# Designing a minibinder for a flatworm tetraphosphatase

The target is the asymmetrical bis(5'-nucleosyl)-tetraphosphatase of Macrostomum lignano, or possibly one domain of it.

Target sequence: MSPAVAASGIVIYRTVSAGVQYLLLHATIEEGLWTPPKGHVDPGEDLRQCAIRETVEECGLKEGADYRLVPDWVHAVSYVAFGKQKSVTYYLGQMSNPDAPIRLSDEHKDFAWCSIERAKELVKFKESIEVLQSAHQYIADMTAKSR

Starting binder, 74 residues: SEGFSPEDKALFEALMKQLKAAFKAQPKNFDEIKAKLNKESKKFLSPKARAEFRRWLKIADKMTPSKPDQNQQQ

Computed backbone of the complex, before any changes:
């Protein structure tokens, strides 16, 4: 008997002239399943290490080189899937170069840079919508303070 | 799919179709369904084709979605 394996990921965003855009990946296993990069914790990893590793593996983006983690924002969600309790912890990452290439593994068949409205449409699950809205509000608050 | 015989390609497609359908349905007995598919994968002629399908069984666990919850009115 063991608990559900913990998972983590990164809400990756960029700022372009049209506004803030979020990176979503389209899973190969299920048409219409879009999420930020995420995955299960490996033995010996903490949640932050897992999120950074999964982002490299799933979309080729490297912490420091391609994005920087935004401090003081972490958002965990819990839900039931397949009759089991699941959780995912998200960090927030700001792209350094908005045009840095995305290199998918075969686990995902496509990606998109989405406005908040489009991102919420694509993720469609209440818990994922809450994560994106929280990140979006935090980015807005952070930008307002830097003025 | 790379260098798979026609028989292994057909089996791979059939088992993937079943895995994808089960994944979307999110049944409570998903582990039992995966075990059945894993047993069926022994029919692959090539160990490479069998290993590739088993990799997708692990990916299914990684990609587990939440259920949509659109009904908040009760």
């Amino acid at each position: 008997m063991s608990p559900a394996v913990a998972a983590s990921g990164i809400v990756i965003y960029r700022t372009v002239s049209a506004g803030v855009q979020y990176l979503l990946l389209h899973a190969t296993i299920e048409e219409g399943l879009w999420t930020p990069p995420k995955g299960h914790v490996d033995p010996g990893e903490d949640l932050r290490q897992c999120a950074i590793r999964e982002t490299v593996e799933e979309c080729g983006l490297k912490e420091g080189a391609d994005y920087r983690l935004v401090p003081d924002w972490v958002h965990a969600v819990s839900y039931v899937a397949f009759g089991k309790q699941k959780s995912v912890t998200y960090y927030l990452g700001q792209m350094s170069n908005p045009d840095a290439p995305i290199r998918l593994s075969d686990e995902h068949k496509d990606f998109a840079w989405c406005s908040i409205e489009r991102a919420k449409e694509l993720v469609k699950f209440k818990e994922s919508i809450e994560v994106l809205q929280s990140a979006h509000q935090y980015i807005a608050d952070m930008t307002a303070k830097s003025r | 799919s790379e260098g798979f015989s026609p028989e292994d390609k057909a089996l791979f497609e059939a088992l993937m179709k079943q895995l994808k359908a089960a994944f979307k349905a999110q049944p409570k007995n998903f582990d039992e369904i995966k075990a059945k598919l894993n047993k069926e994968s022994k029919k692959f002629l090539s160990p490479k084709a069998r290993a590739e399908f088993r990799r997708w069984l692990k990916i299914a666990d990684k990609m587990t979605p939440s259920k949509p919850d659109q009904n908040q009115q009760q």

The site includes target loops bearing I29, F82, D106 and E107, strands bearing L33, H40 and Y79, and a helix bearing E54, E57 and E58. All structures and binding changes here are computational predictions, not laboratory measurements.

Each mutant is made from and compared with the parent, the best design so far. Mutations always refer to the binder.

## The helices and the loops beside them

Q: What happens with L19Y, M63I and K67L?

A: The mutant ranks far lower. In the parent, L19 in helix 1 and M63 in helix 3 both lie against target I29, with M63 also reaching H108. Loop residue K67 only grazes the target. The mutant cannot be placed reliably, but bulky tyrosine or branched isoleucine may fit poorly around I29.

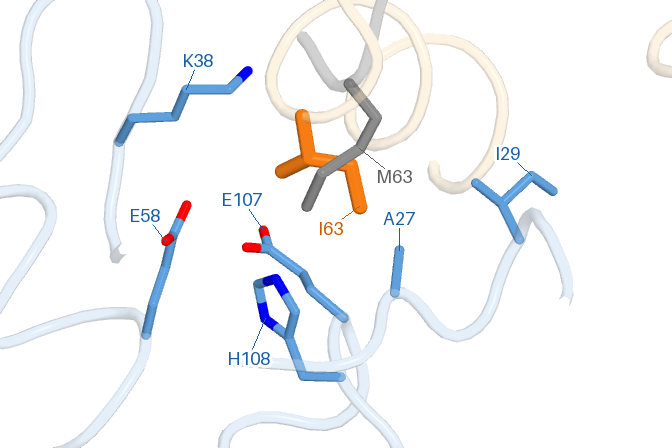
M63I near target I29, E107 and H108, with the old side chain gray, the new one orange and target residues blue. Dashes in these pictures mark polar contacts in a single prediction; the discussion ignores those that don't recur across predictions.

Q: How do F30Y and R55E fare?

A: They are predicted to impair binding severely, leaving the binder's position uncertain. F30 in helix 2 normally meets target F82, and R55 in helix 3 forms a salt bridge with target D106. Glutamate would set one negative charge against another, though the tyrosine's added hydroxyl could also contribute.

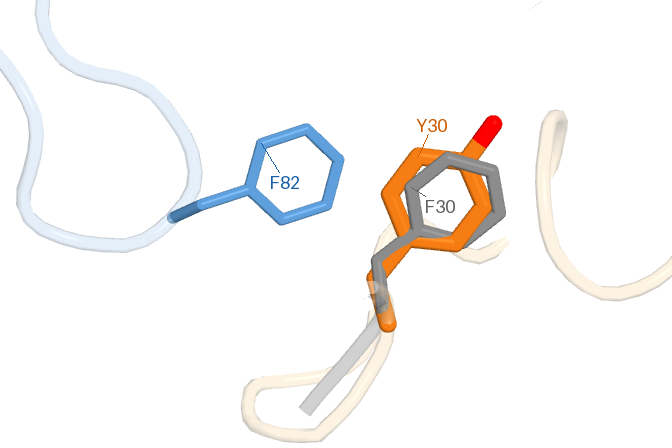
F30Y beside target F82.

Q: What about the loop mutations K28S and D69E?

A: The ranking is essentially unchanged, and the parent stays. Serine, like lysine, only brushes target F82 and G83. E69 loses the contact D69 made with target K126, and binder S66 loses its hydrogen bond to E127. These contacts appear dispensable here.

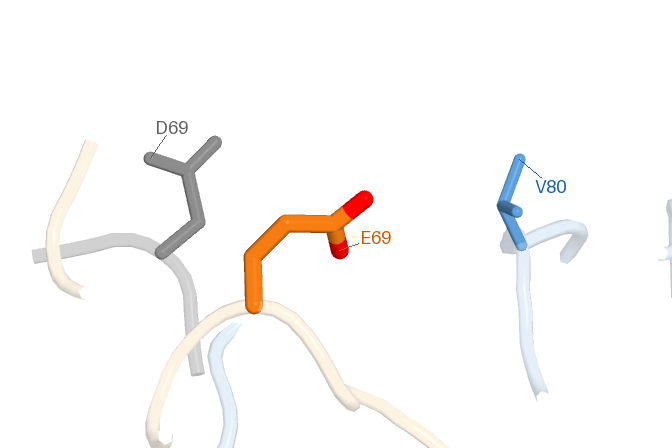
D69E near target V80, with the old binder laid onto the new pose.

Q: What follows from F23M, Q26R and R55I?

A: Predicted binding falls sharply, and no dependable complex emerges. The parent's F23, in helix 1, touches target I29, E30, L33 and F82, while Q26 in the following loop rests on F82. Flexible methionine may fill that patch less well than a ring, and isoleucine cannot keep R55's salt bridge.

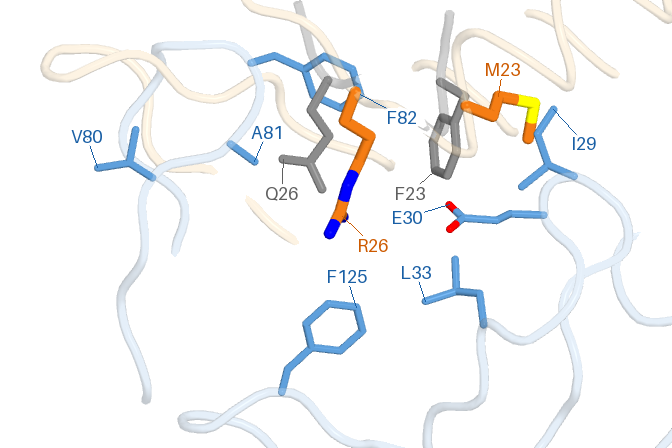
F23M and Q26R laid onto the parent's pose, near target I29, E30, L33 and F82.

Q: Where do L19S and D69Y leave the design?

A: It ranks far below the parent, with no trustworthy placement. Small, polar serine would give up leucine's hydrophobic contact with target I29. The contact of D69 with target K126 seemed dispensable earlier, but a large tyrosine could bring problems of its own.

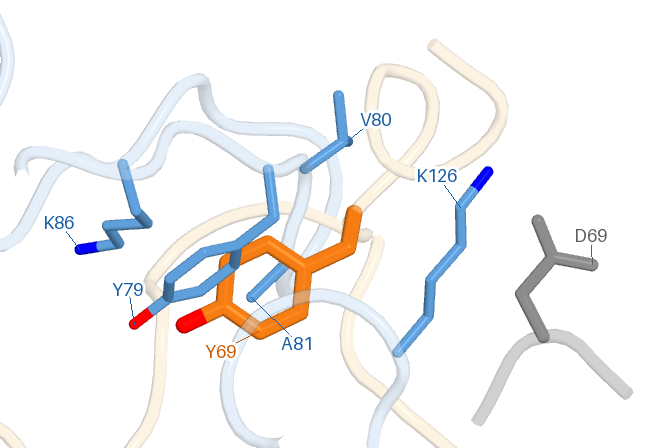
D69Y laid onto the parent's pose, near target Y79, V80 and K126.

Q: What is the effect of F30I and P68W?

A: The pair is predicted to impair binding greatly. In the parent, F30 contacts target F82 and loop residue P68 contacts target F125. Isoleucine removes an aromatic pairing, while tryptophan replaces a compact, rigid residue with a bulky one. Without a credible modelled complex, either remains a possible cause.

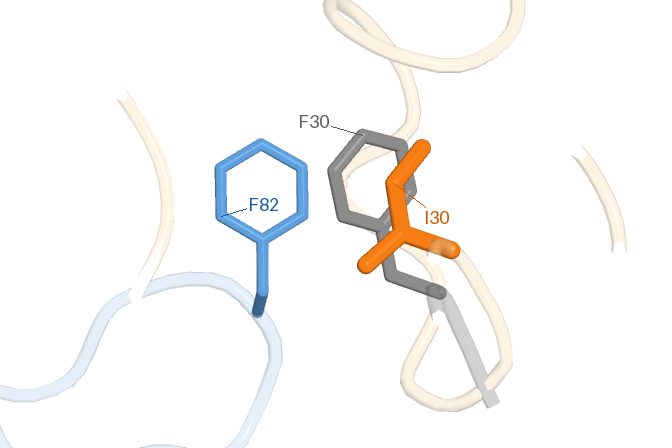
F30I next to target F82.

## Helix 3 and the target's acidic loop

Q: How does the binder respond to I59W, A60L and D61S?

A: Its rank drops steeply, and its placement becomes unreliable. The parent's I59 sits against target E107, A60 lies just within reach of I29, and D61 has a backbone hydrogen bond with H40. Enlarging two neighbouring side chains may crowd this face of helix 3.

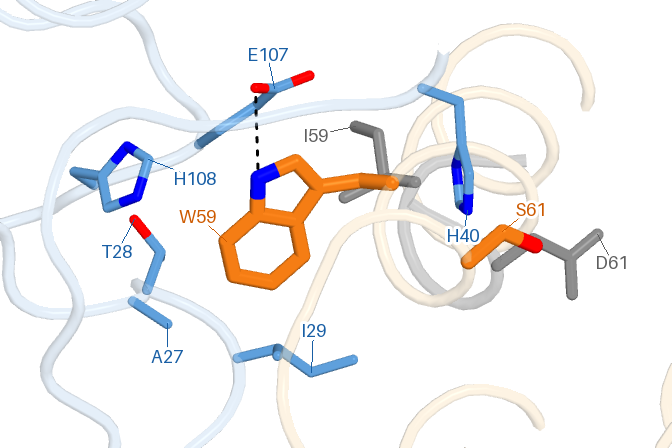
I59W and D61S near target I29, H40, E107 and H108.

Q: What do D31Q and R55K do?

A: They are predicted to impair binding. K55 keeps the salt bridge to target D106, but neutral Q31 in helix 2 loses the one D31 made with target K84. Binder T64 also loses its contacts with F82 and the backbone hydrogen bond with Y79. The missing charge pair is a plausible cause, though it is not tested alone.

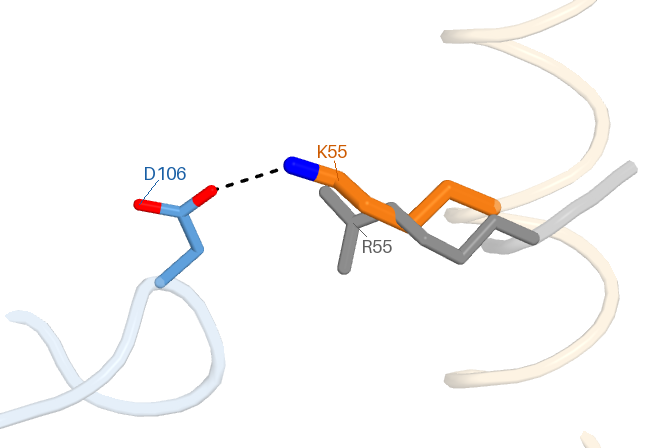
R55K beside target D106.

Q: And K20Q with R55H?

A: This mutant ranks lower. Q20 in helix 1 still touches target I29, as lysine did. H55 contacts target D106 through a hydrogen bond in place of the salt bridge, probably a weaker pairing because histidine is mostly neutral. Elsewhere, binder K62 gains a salt bridge to E57, while T64 loses its backbone hydrogen bond with Y79.

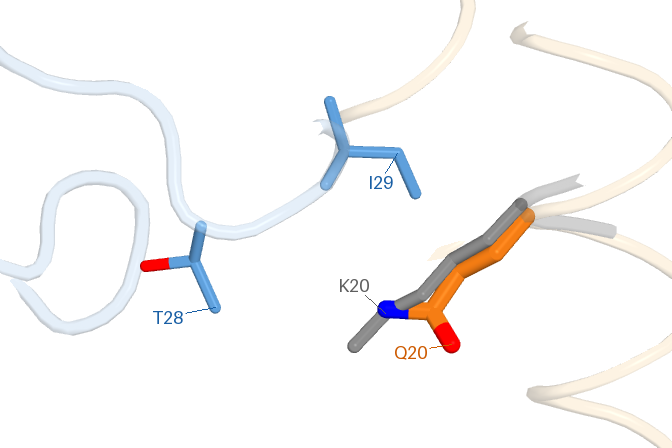
K20Q near target T28 and I29.

## Around target F82

Q: What comes of A22D, F23S and R55K?

A: A large loss of binding is predicted, with no reliable arrangement of the two proteins. A22 in helix 1 lies at the edge of target F82, where aspartate would put a charge beside a hydrophobic ring. Serine removes F23's broad contact surface. K55 kept the D106 salt bridge earlier, so the helix 1 mutations seem the likelier cause.

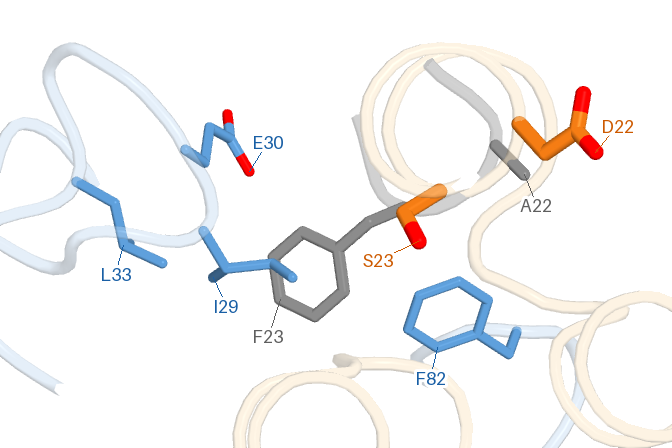
F23S and A22D laid onto the parent's pose, near target I29, L33 and F82.

Q: How do Q26N and R50H compare with the parent?

A: They are predicted to improve binding, and this mutant becomes the parent. Q26 simply leaned on target F82, whereas the shorter N26 forms a hydrogen bond to its backbone. Position 50, in helix 3, makes no lasting target contact before or after. Binder D61 also gains a backbone hydrogen bond with K86, while M63 leaves H108. The N26 bond is the most direct explanation, although R50H could act indirectly.

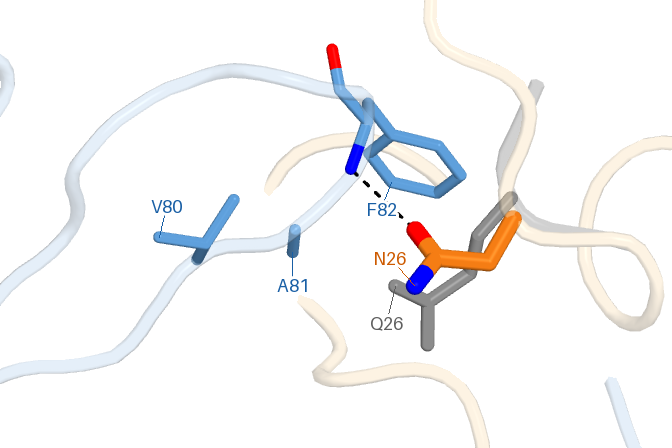
Q26N beside target V80, A81 and F82.

Q: What results from L19Q, N26D and I59S?

A: The mutant ranks much lower and has no convincing placement. Polar side chains replace the hydrophobic ones that meet target I29 and E107. Aspartate matches asparagine in size but lacks its amide hydrogens, so it may be unable to keep the bond to the F82 backbone.

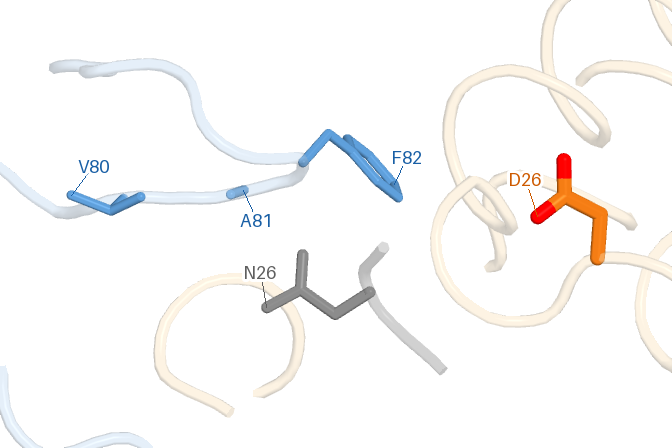
N26D laid onto the parent's pose, near target V80, A81 and F82.

Q: What happens with K24Y, P27W and T64Y?

A: Modelled binding is far weaker, and the complex is uncertain. In the parent, K24 in helix 1 touches target E30 and loop residue P27 touches F82. T64 in helix 3 hydrogen-bonds to Y79 and lies against F125. Three large aromatic side chains may not fit where these residues already meet the target.

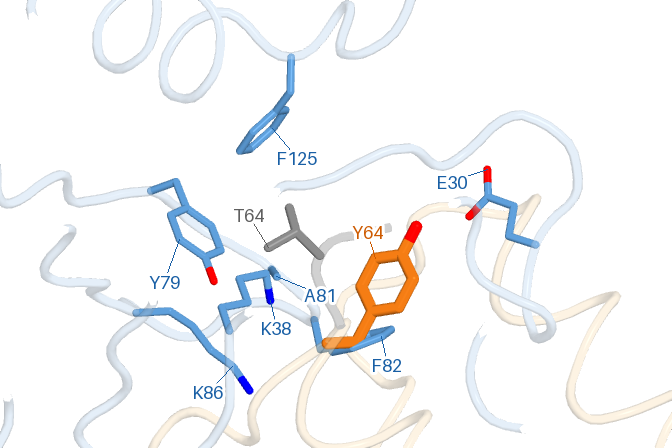
T64Y laid onto the parent's pose, near target Y79, F82 and F125.

## The end of helix 3 and the neighbouring contacts

Q: How do N26Q, F30M and K62H fare?

A: They rank far lower, without a dependable pose. The parent's K62, in helix 3, forms salt bridges with target E54, E58 and E107, which a shorter, mostly neutral histidine is unlikely to sustain. F30M removes a ring from beside target F82. N26Q restores a residue the starting design tolerated, so it probably does not explain the whole drop.

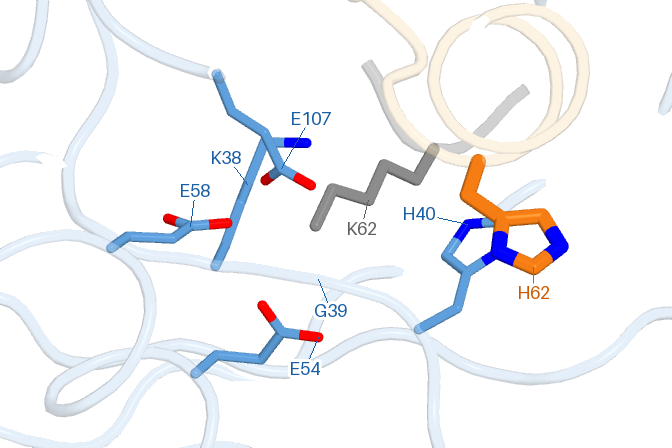
K62H near target E54, E58 and E107.

Q: What is the effect of K24R, W56Q and P65A?

A: This mutant ranks higher and becomes the parent. The binder shifts on the target. A65 contacts target H40 and makes a backbone hydrogen bond with Y79, whereas P65 lay against A81 and F82. Q56 only skims D106, where tryptophan rested on both T28 and D106, and R24 retreats to a faint contact with E30. Binder N26 and T64 now nestle against F82, T64 hydrogen-bonds to K86, and L19 leaves I29.

Replacing proline frees a backbone NH and may let the end of helix 3 settle differently, but no mutation can be credited alone.

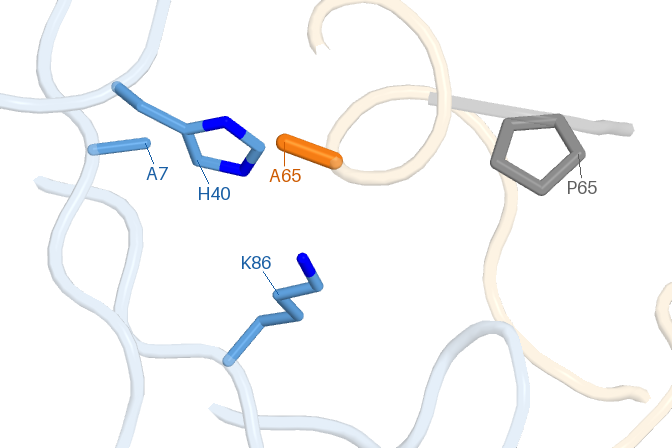
P65A near target A7, H40 and K86, with the old binder laid onto the new pose.

Q: What do F23M and P27F do?

A: Binding is predicted to suffer greatly, and the mutant cannot be positioned with confidence. The parent's F23 still spans target I29, E30, L33 and F82, with P27 also against F82. Methionine again removes the central ring, while phenylalanine at 27 may crowd F82 or loosen a loop that proline constrained.

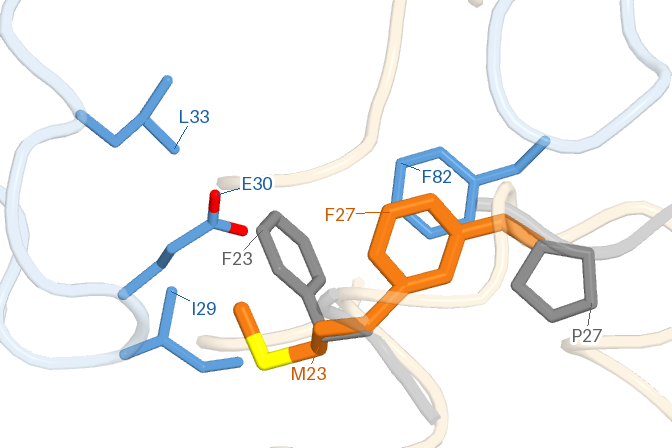
F23M and P27F laid onto the parent's pose, near target I29, L33 and F82.

Q: What about K28F and K62T?

A: The design falls far down the ranking and has no reliable placement. In this parent, K28 touches target G83, and K62 forms salt bridges with E54, E57, E58 and E107. Threonine has neither the reach nor the charge for that cluster, though a bulky F28 may also interfere.

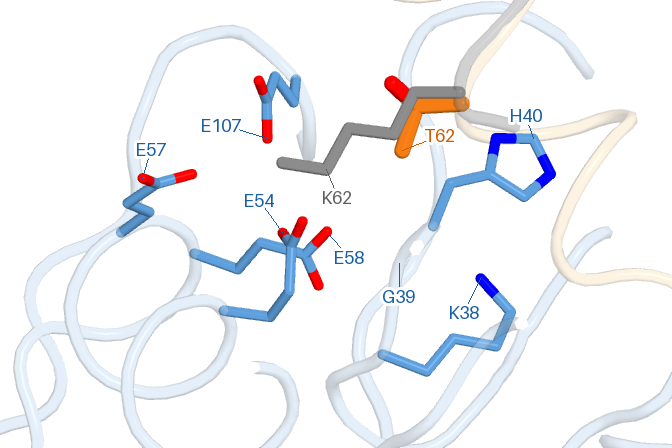
K62T laid onto the parent's pose, near target E54, E57, E58 and E107.

## What this target wants from a binder

The best design carries K24R, Q26N, R50H, W56Q and P65A. It ranks far higher than the start, and its interface is predicted with confidence.

Best design: SEGFSPEDKALFEALMKQLKAAFRANPKNFDEIKAKLNKESKKFLSPKAHAEFRRQLKIADKMTASKPDQNQQQ

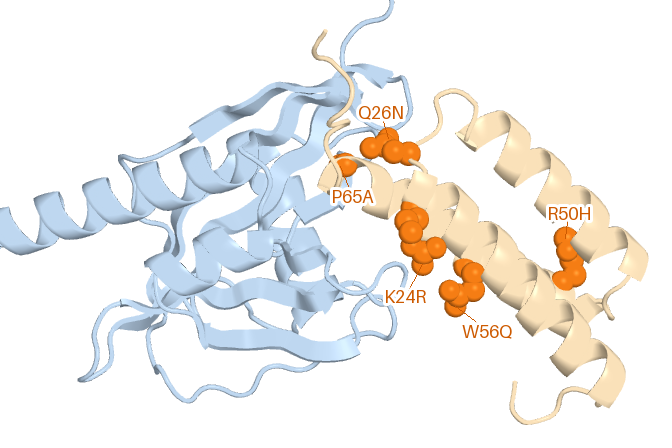
The whole complex, with the target pale blue, the binder pale orange and side chains that differ from the start as orange spheres.

The predictions favor a hydrophobic core around target I29, L33 and F82. Binder F23 spans it, F30 and the compact P27 meet F82, and M63 meets I29. A short amide, N26, adds a hydrogen bond to the F82 backbone.

Around that core, they favor complementary charges: a long, positive K62 for the glutamate cluster, R55 for target D106 and D31 for target K84. At the end of helix 3, small residues appear to suit the site, with T64 bonding to K86 and A65 to Y79. A large aromatic at 56 is not required.

The predictions argue against replacing the rings at 23 and 30, removing those charges, or adding bulk at 27, 59, 60 and 64. Every mutant changes several residues, so these preferences are inferences from combinations.